An aspartate flanked by hydrophobic and basic side chains marked the helical part of the binding site on the target, a saccharopine dehydrogenase NADP-binding domain-containing protein from Vagococcus fluvialis. The binder was a nanobody (VHH). All structures and binding effects described here were predicted by computation, and none was measured in a laboratory.

Target sequence: MKNKLLIIGGHGAVGSIILKDLIRKGIPESKIVIAGRNKEKMAAFIKKEKLAIDYLTLDIHQPVDKEVLKDIRMILMCIDQVGTEFVSELINLKIDYVDIYS

Starting nanobody sequence: QVQLVETGGGLVQAGGSLRLSCAASGNIDDIVLLGWFRQAPGKQRELVAAITYLDSIFYADSVKGRFTISRDNTKGSVYLQMNSLKPEDTAVYYCAAVVLGGGDFFEPYWGRGTQVTVSS

Residues were numbered sequentially along each chain, without an antibody numbering scheme. In the starting model, the target's Asp21 accepted hydrogen bonds from Thr52 and Ser56 in the nanobody's CDR2, while Phe58 of that loop lay against the target's Val14, Ile17, Ile18 and Ile100. CDR1 met the target's Leu22 and Lys25, and CDR3 covered neighbouring strands and loops, including the target's Ile27 and Met74. Each candidate was made by substitution in the working design, the best nanobody up to that point, and was compared with it.

The first candidate, p.Phe105Leu in CDR3, ranked about level with the starting design. Phe105 had rested against the target's Lys31, whereas leucine only grazed Lys2. Elsewhere, the binder's Glu107 gained a salt bridge to the target's Arg73, while its Gln44 and Ala60 lost contact with the target's Gln81 and Ser102. The ring appeared dispensable, but the substitution was not kept.

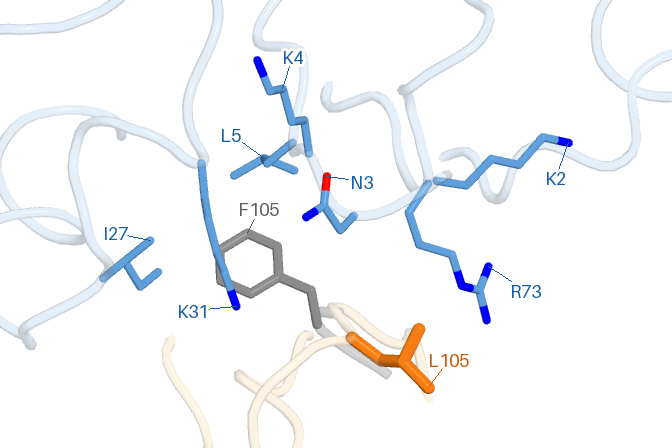
p.Phe105Leu near target residues including Lys2, Lys31 and Arg73, with the old side chain gray, the new one orange and the target's residues blue. These views use one predicted model apiece and draw its polar contacts as dashes; a bond that most other predictions lack is treated as absent in the text.

With p.Leu33Thr in CDR1, the modelled interface deteriorated sharply. Leu33 had only brushed the target's Ile100, yet the threonine variant could not be placed with confidence. So light a contact hardly explained the loss, although a shorter, polar side chain may have supported the binder's own loops less well.

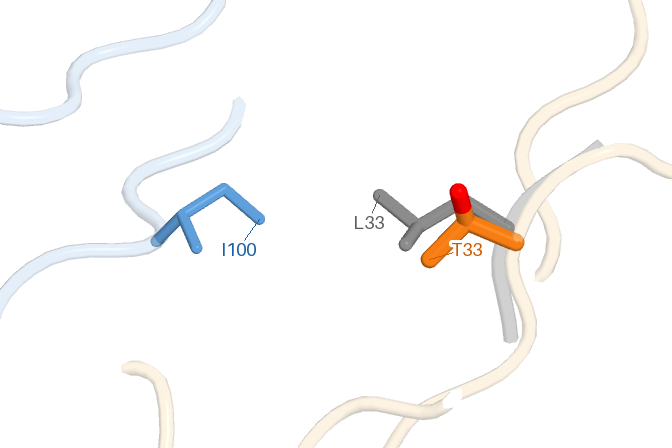
p.Leu33Thr beside the target's Ile100, with the variant laid onto the earlier design's pose.

The CDR2 substitution p.Tyr59Asn left the ranking essentially unchanged. Tyrosine had made marginal contact with the target's Ser102, and asparagine made no lasting contact. The binder's Leu33 settled against the target's Ile100, while its Phe37, Gln44 and Ala60 lost their contacts. The starting design remained in place.

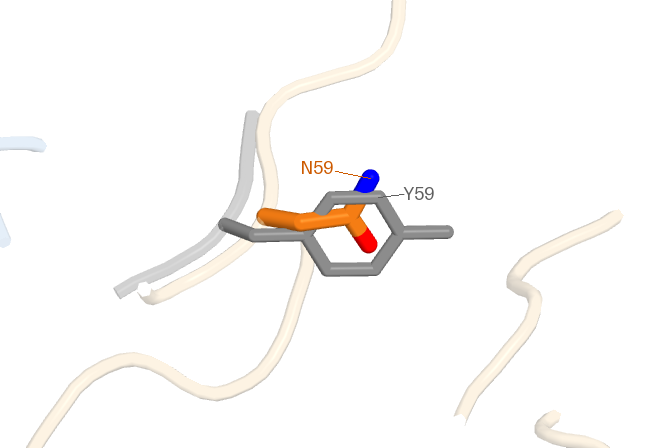
p.Tyr59Asn, with no target residue close enough to be drawn.

Candidate p.Thr52Ser, also in CDR2, underperformed badly in silico. Thr52 had both hydrogen-bonded to and packed against the target's Asp21, and serine yielded no reliable pose. Because serine retained the hydroxyl, threonine's methyl group may have been needed to fill space and orient that donor.

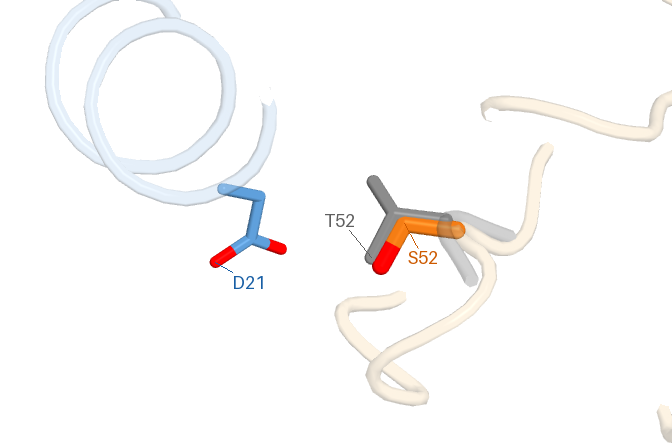
p.Thr52Ser at the target's Asp21, with the variant laid onto the earlier design's pose.

For p.Val32Tyr in CDR1, the ranking was far worse. Valine had nestled against the target's Leu22 and Lys25, but the tyrosine variant had no dependable binding geometry. A large, rigid ring probably did not fit so close to the helix.

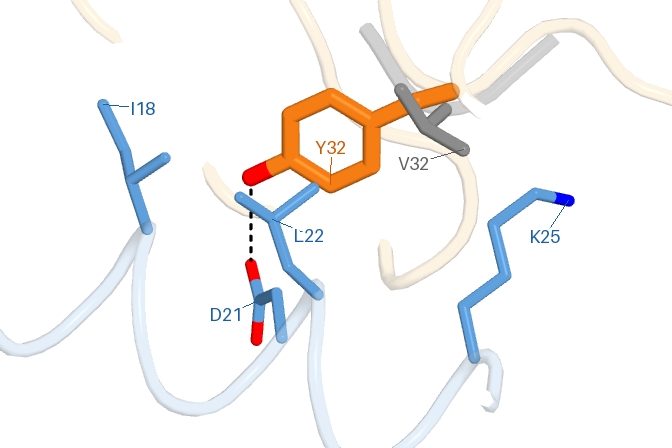
p.Val32Tyr among the target's Ile18, Asp21, Leu22 and Lys25.

The CDR1 substitution p.Asp29Ser made no appreciable difference in silico and was set aside. Serine preserved the backbone hydrogen bond to the target's Lys25, as expected for an interaction that did not use the binder's side chain. The bond from the binder's Gln44 to the target's Gln81 disappeared without evident cost.

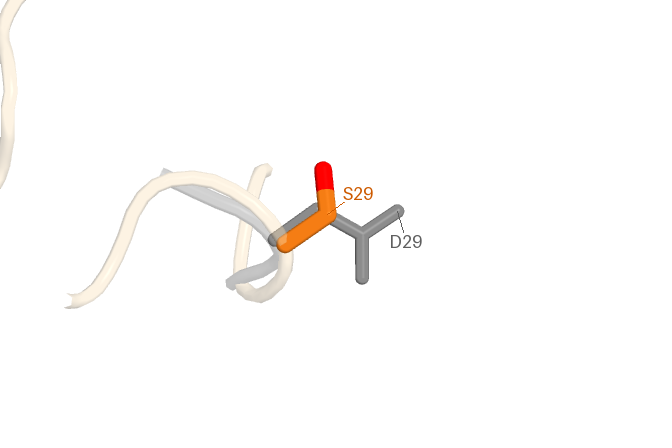
p.Asp29Ser, with no target residue near enough to be shown.

In CDR3, p.Pro108Met ranked worse than the working design. Proline had sat against the target's Met74 and Asp96, whereas the methionine variant's placement was uncertain. A long, flexible chain may have suited this strand surface less well than the compact ring.

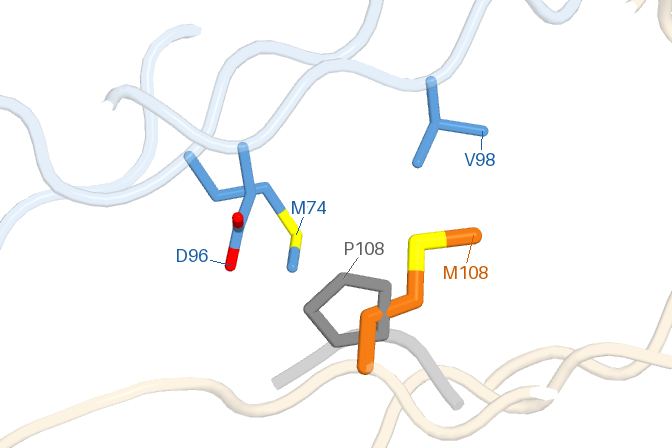
p.Pro108Met beside the target's Met74, Asp96 and Val98.

Candidate p.Asp29Asn performed on a par with the working design and was not adopted. The backbone hydrogen bond to the target's Lys25 again survived. Together with the serine result, this suggested that a negative charge at binder position 29 contributed little.

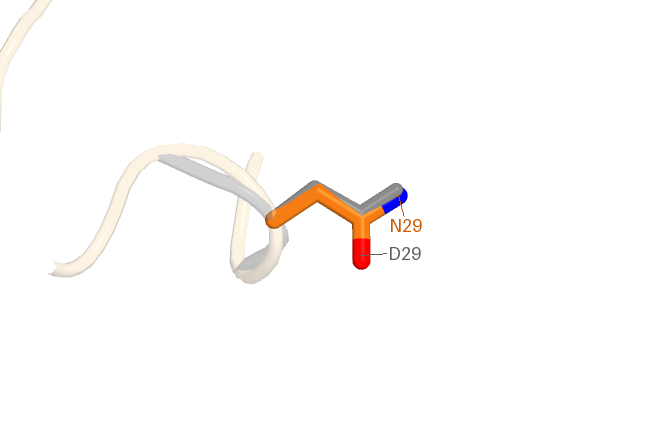
p.Asp29Asn, with no target residue within drawing range.

With p.Asp104Gly in CDR3, the modelled interface neither improved nor deteriorated noticeably. Aspartate had made no persistent contact, and glycine merely skimmed the target's Asn3, Pro28 and Lys31. The binder's Gln44 and Ala60 contacts were again lost, which suggested that they were peripheral. Asp104 was retained.

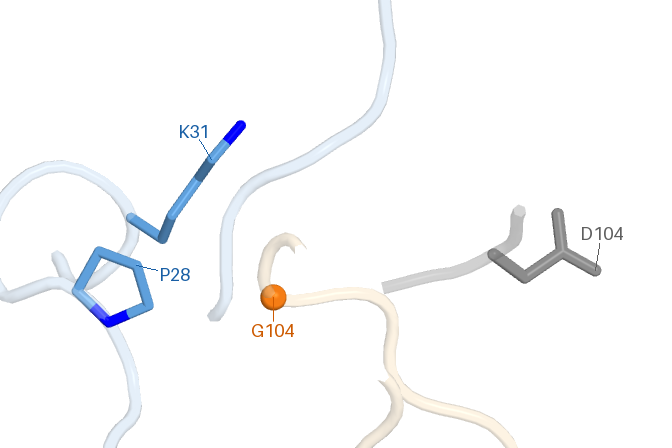
p.Asp104Gly near the target's Pro28 and Lys31, with the old binder laid onto the new pose.

The pair p.Leu33Ile and p.Thr52Ser underperformed by a wide margin in silico. No trustworthy pose remained to replace the earlier contacts of Leu33 with the target's Ile100 and of Thr52 with its Asp21. Serine alone had already caused a large loss, so the effect of isoleucine could not be judged.

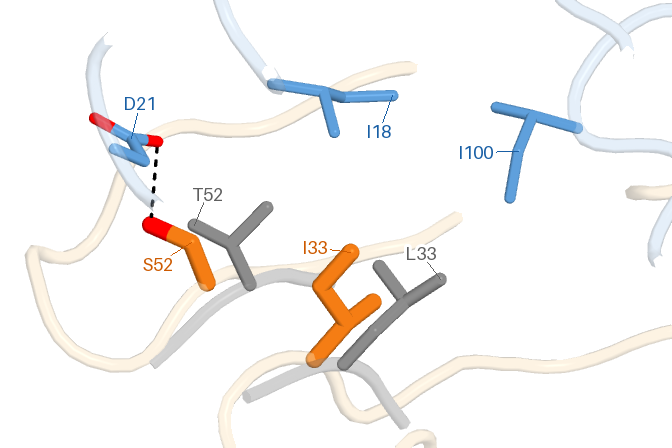
p.Leu33Ile and p.Thr52Ser with the target's Ile18, Asp21 and Ile100.

Candidate p.Tyr59Asp ranked far better and became the working design. Like tyrosine, aspartate made only glancing contact with the target's Ser102. The binder's Asp104 gained a backbone hydrogen bond to the target's Lys31, while hydrogen bonds from its Asp29, Gln44 and Tyr53 to the target's Lys25, Gln81 and Asp21, respectively, were lost. These contacts did not account for the gain. Since the similarly sized asparagine had been neutral, the charge may have mattered indirectly.

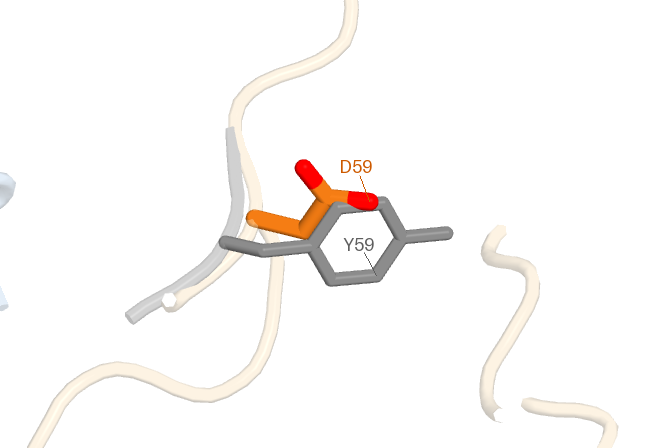
p.Tyr59Asp, with no target residue close enough to appear.

On that background, p.Leu100Phe in CDR3 improved the modelled interface greatly and was carried forward. Leucine had reached only the target's Ile27, whereas phenylalanine also covered Pro28 and Lys31. The broad ring plausibly suited the nonpolar surface formed by isoleucine, proline and the lysine's hydrocarbon stem. The binder's Asp29 also regained its backbone bond to the target's Lys25, and its Phe105 and Glu107 picked up packing with the target's Asn3 and a salt bridge with Arg73, respectively.

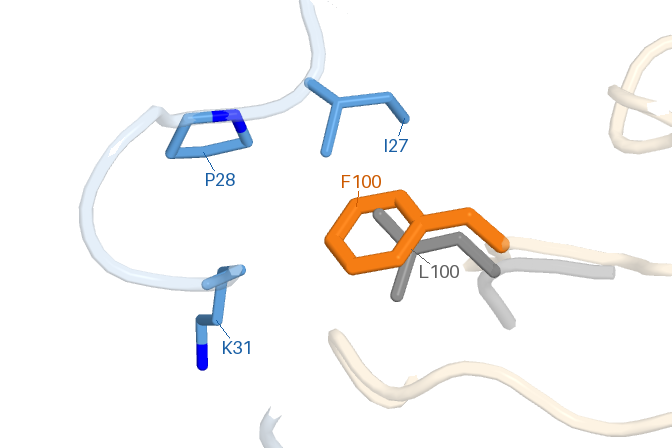
p.Leu100Phe against the target's Ile27, Pro28 and Lys31.

The substitution p.Val32Leu ranked much the same as the working design and was not kept. Leucine maintained valine's contacts with the target's Leu22 and Lys25 and extended to Ile27. In CDR3, Phe106 met the target's Lys31 while Phe105 left its Asn3. Position 32 thus seemed to accommodate a slightly larger aliphatic group, though not tyrosine.

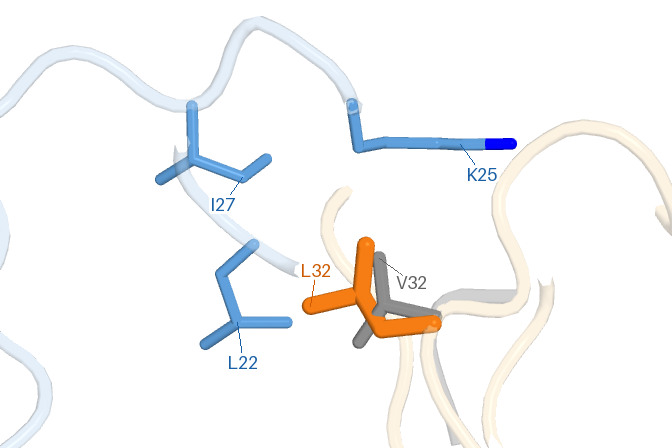
p.Val32Leu beside the target's Leu22, Lys25 and Ile27.

Together, p.Leu54Tyr in CDR2 and p.Pro108Leu in CDR3 outperformed the working design in silico, and both were adopted. Tyr54 kept leucine's packing on the target's Asp21 and Arg24, added Lys25, and hydrogen-bonded to the backbone of Arg24. At position 108, leucine exchanged proline's contact with the target's Met74 for one with Val98, while still touching Asp96. The salt bridge from the binder's Glu107 was lost. Either new side chain could have improved the fit, and neither was introduced alone.

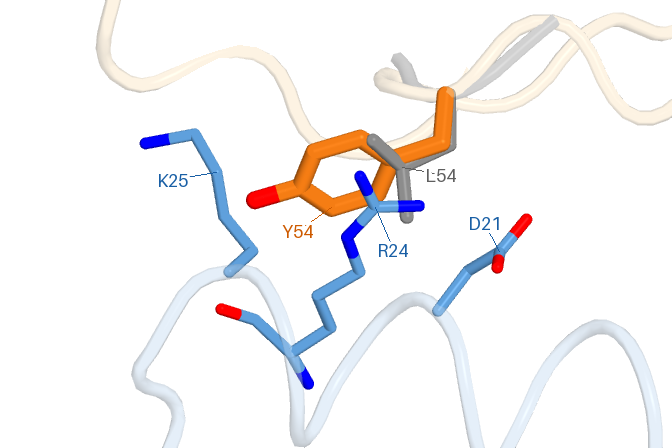
p.Leu54Tyr against the target's Asp21, Arg24 and Lys25.

Under p.Thr52His, the modelled interface deteriorated severely. Threonine's hydrogen bond and packing with the target's Asp21 gave way to an unresolved pose. With both the smaller serine and the bulkier histidine faring poorly, this position appeared to require a close match in shape as well as a donor.

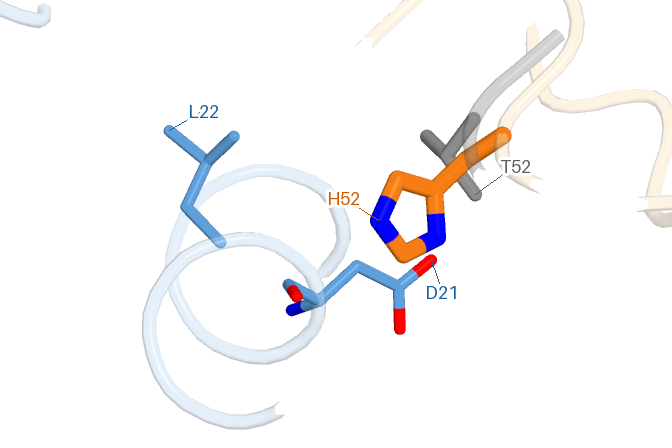
p.Thr52His near the target's Asp21 and Leu22, with the variant laid onto the earlier design's pose.

The combination of p.Phe58Leu in CDR2 and p.Val98Ser in CDR3 ranked far worse. Leu58 held on to the target's Ile17 and Ile18 but no longer reached Val14 or Ile100. The binder's Val98 had packed against the target's Met74, whereas serine only brushed Met74 and Leu76. Both substitutions reduced hydrophobic coverage, a likely cause of the decline, but their shares could not be separated.

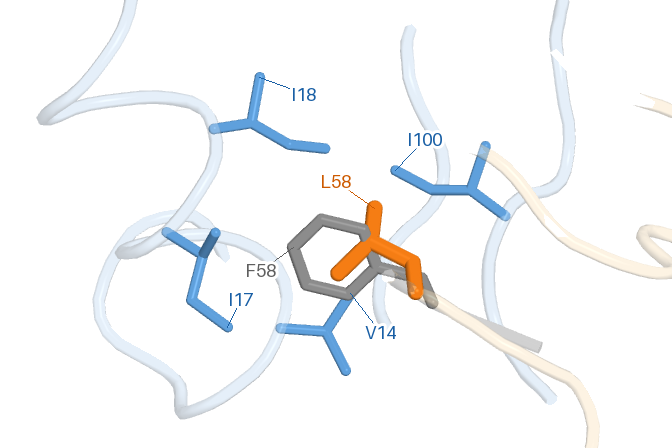
p.Phe58Leu with the target's Val14, Ile17, Ile18 and Ile100.

Candidate p.Tyr54Phe roughly matched the working design in silico. Phenylalanine preserved the packing on the target's Asp21, Arg24 and Lys25 but lost the hydrogen bond to the Arg24 backbone. That bond evidently added little, although tyrosine stayed in the design.

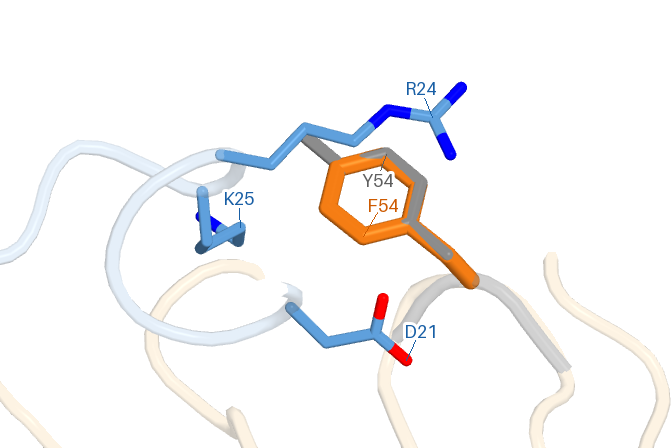
p.Tyr54Phe beside the target's Asp21, Arg24 and Lys25.

At the same position, p.Tyr54Asp underperformed heavily in silico. Tyrosine's packing and hydrogen bond vanished, and the new carboxylate lay close to the target's Asp21. Repulsion between the acids probably outweighed any attraction to the target's nearby Arg24 and Lys25. The binder's Asp104 also lost its backbone bond to the target's Lys31, which its Phe106 now contacted.

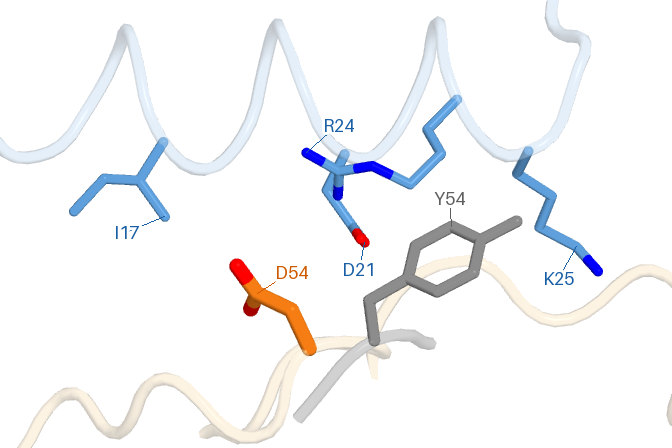
p.Tyr54Asp among the target's Ile17, Asp21, Arg24 and Lys25.

With p.Val32Leu and p.Tyr54Ala combined, the ranking held about steady, and neither was retained. Leu32 again added the target's Ile27 to its contacts, while Ala54 kept only Asp21. The neighbouring binder residue Tyr53 packed on the target's Asp21 and hydrogen-bonded to the backbone there and at Lys25, perhaps compensating. Tolerance of alanine, at least alongside Leu32, suggested that aspartate had suffered more from its charge than from the missing ring.

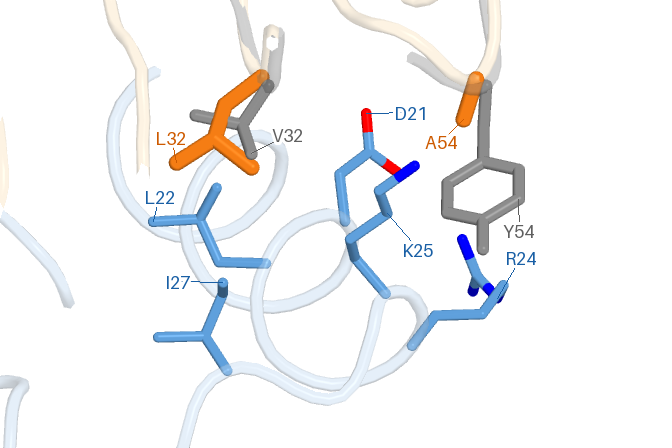
p.Val32Leu and p.Tyr54Ala with the target's Asp21, Leu22, Arg24, Lys25 and Ile27.

The best design overall carried p.Leu54Tyr, p.Tyr59Asp, p.Leu100Phe and p.Pro108Leu. It ranked far better than the starting nanobody, and its interface was predicted with confidence.

Final nanobody sequence: QVQLVETGGGLVQAGGSLRLSCAASGNIDDIVLLGWFRQAPGKQRELVAAITYYDSIFDADSVKGRFTISRDNTKGSVYLQMNSLKPEDTAVYYCAAVVFGGGDFFELYWGRGTQVTVSS

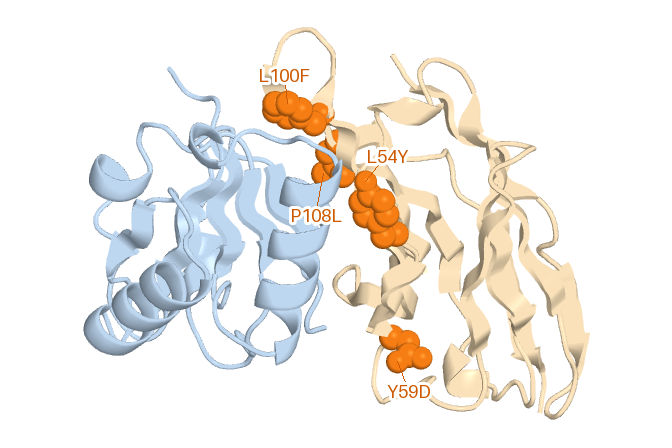
The whole final complex, with the target pale blue, the binder pale orange and the side chains that differ from the start as orange spheres.

Taken together, the predictions favored a precise polar fit at the target's Asp21, surrounded by hydrophobic packing. Threonine was the preferred partner at binder position 52, with Ser56 supplying another hydrogen bond. Phenylalanine at binder position 100 was favored over the target's Ile27, Pro28 and Lys31, and valine or leucine at position 32 against the target's Leu22 and Lys25. The models also supported keeping the binder's Phe58 on the hydrophobic helix face and its Val98 on the target's Met74, although these were tested only together. The binder's Phe106 and framework residues Phe37 and Leu47 added nonpolar contacts but were never varied.

Away from the closest contacts, the predictions favored leucine at binder position 33 and aspartate at 59, for reasons the interface did not reveal. Tyr54 and Leu108 were favored as a pair, though position 54 accepted several uncharged side chains, and positions 29, 104 and 105 tolerated the substitutions tried. The changes to avoid, according to the models, were serine or histidine at 52, tyrosine at 32, threonine at 33, methionine at 108, joint trimming of 58 and 98, and an acid at 54 facing the target's Asp21.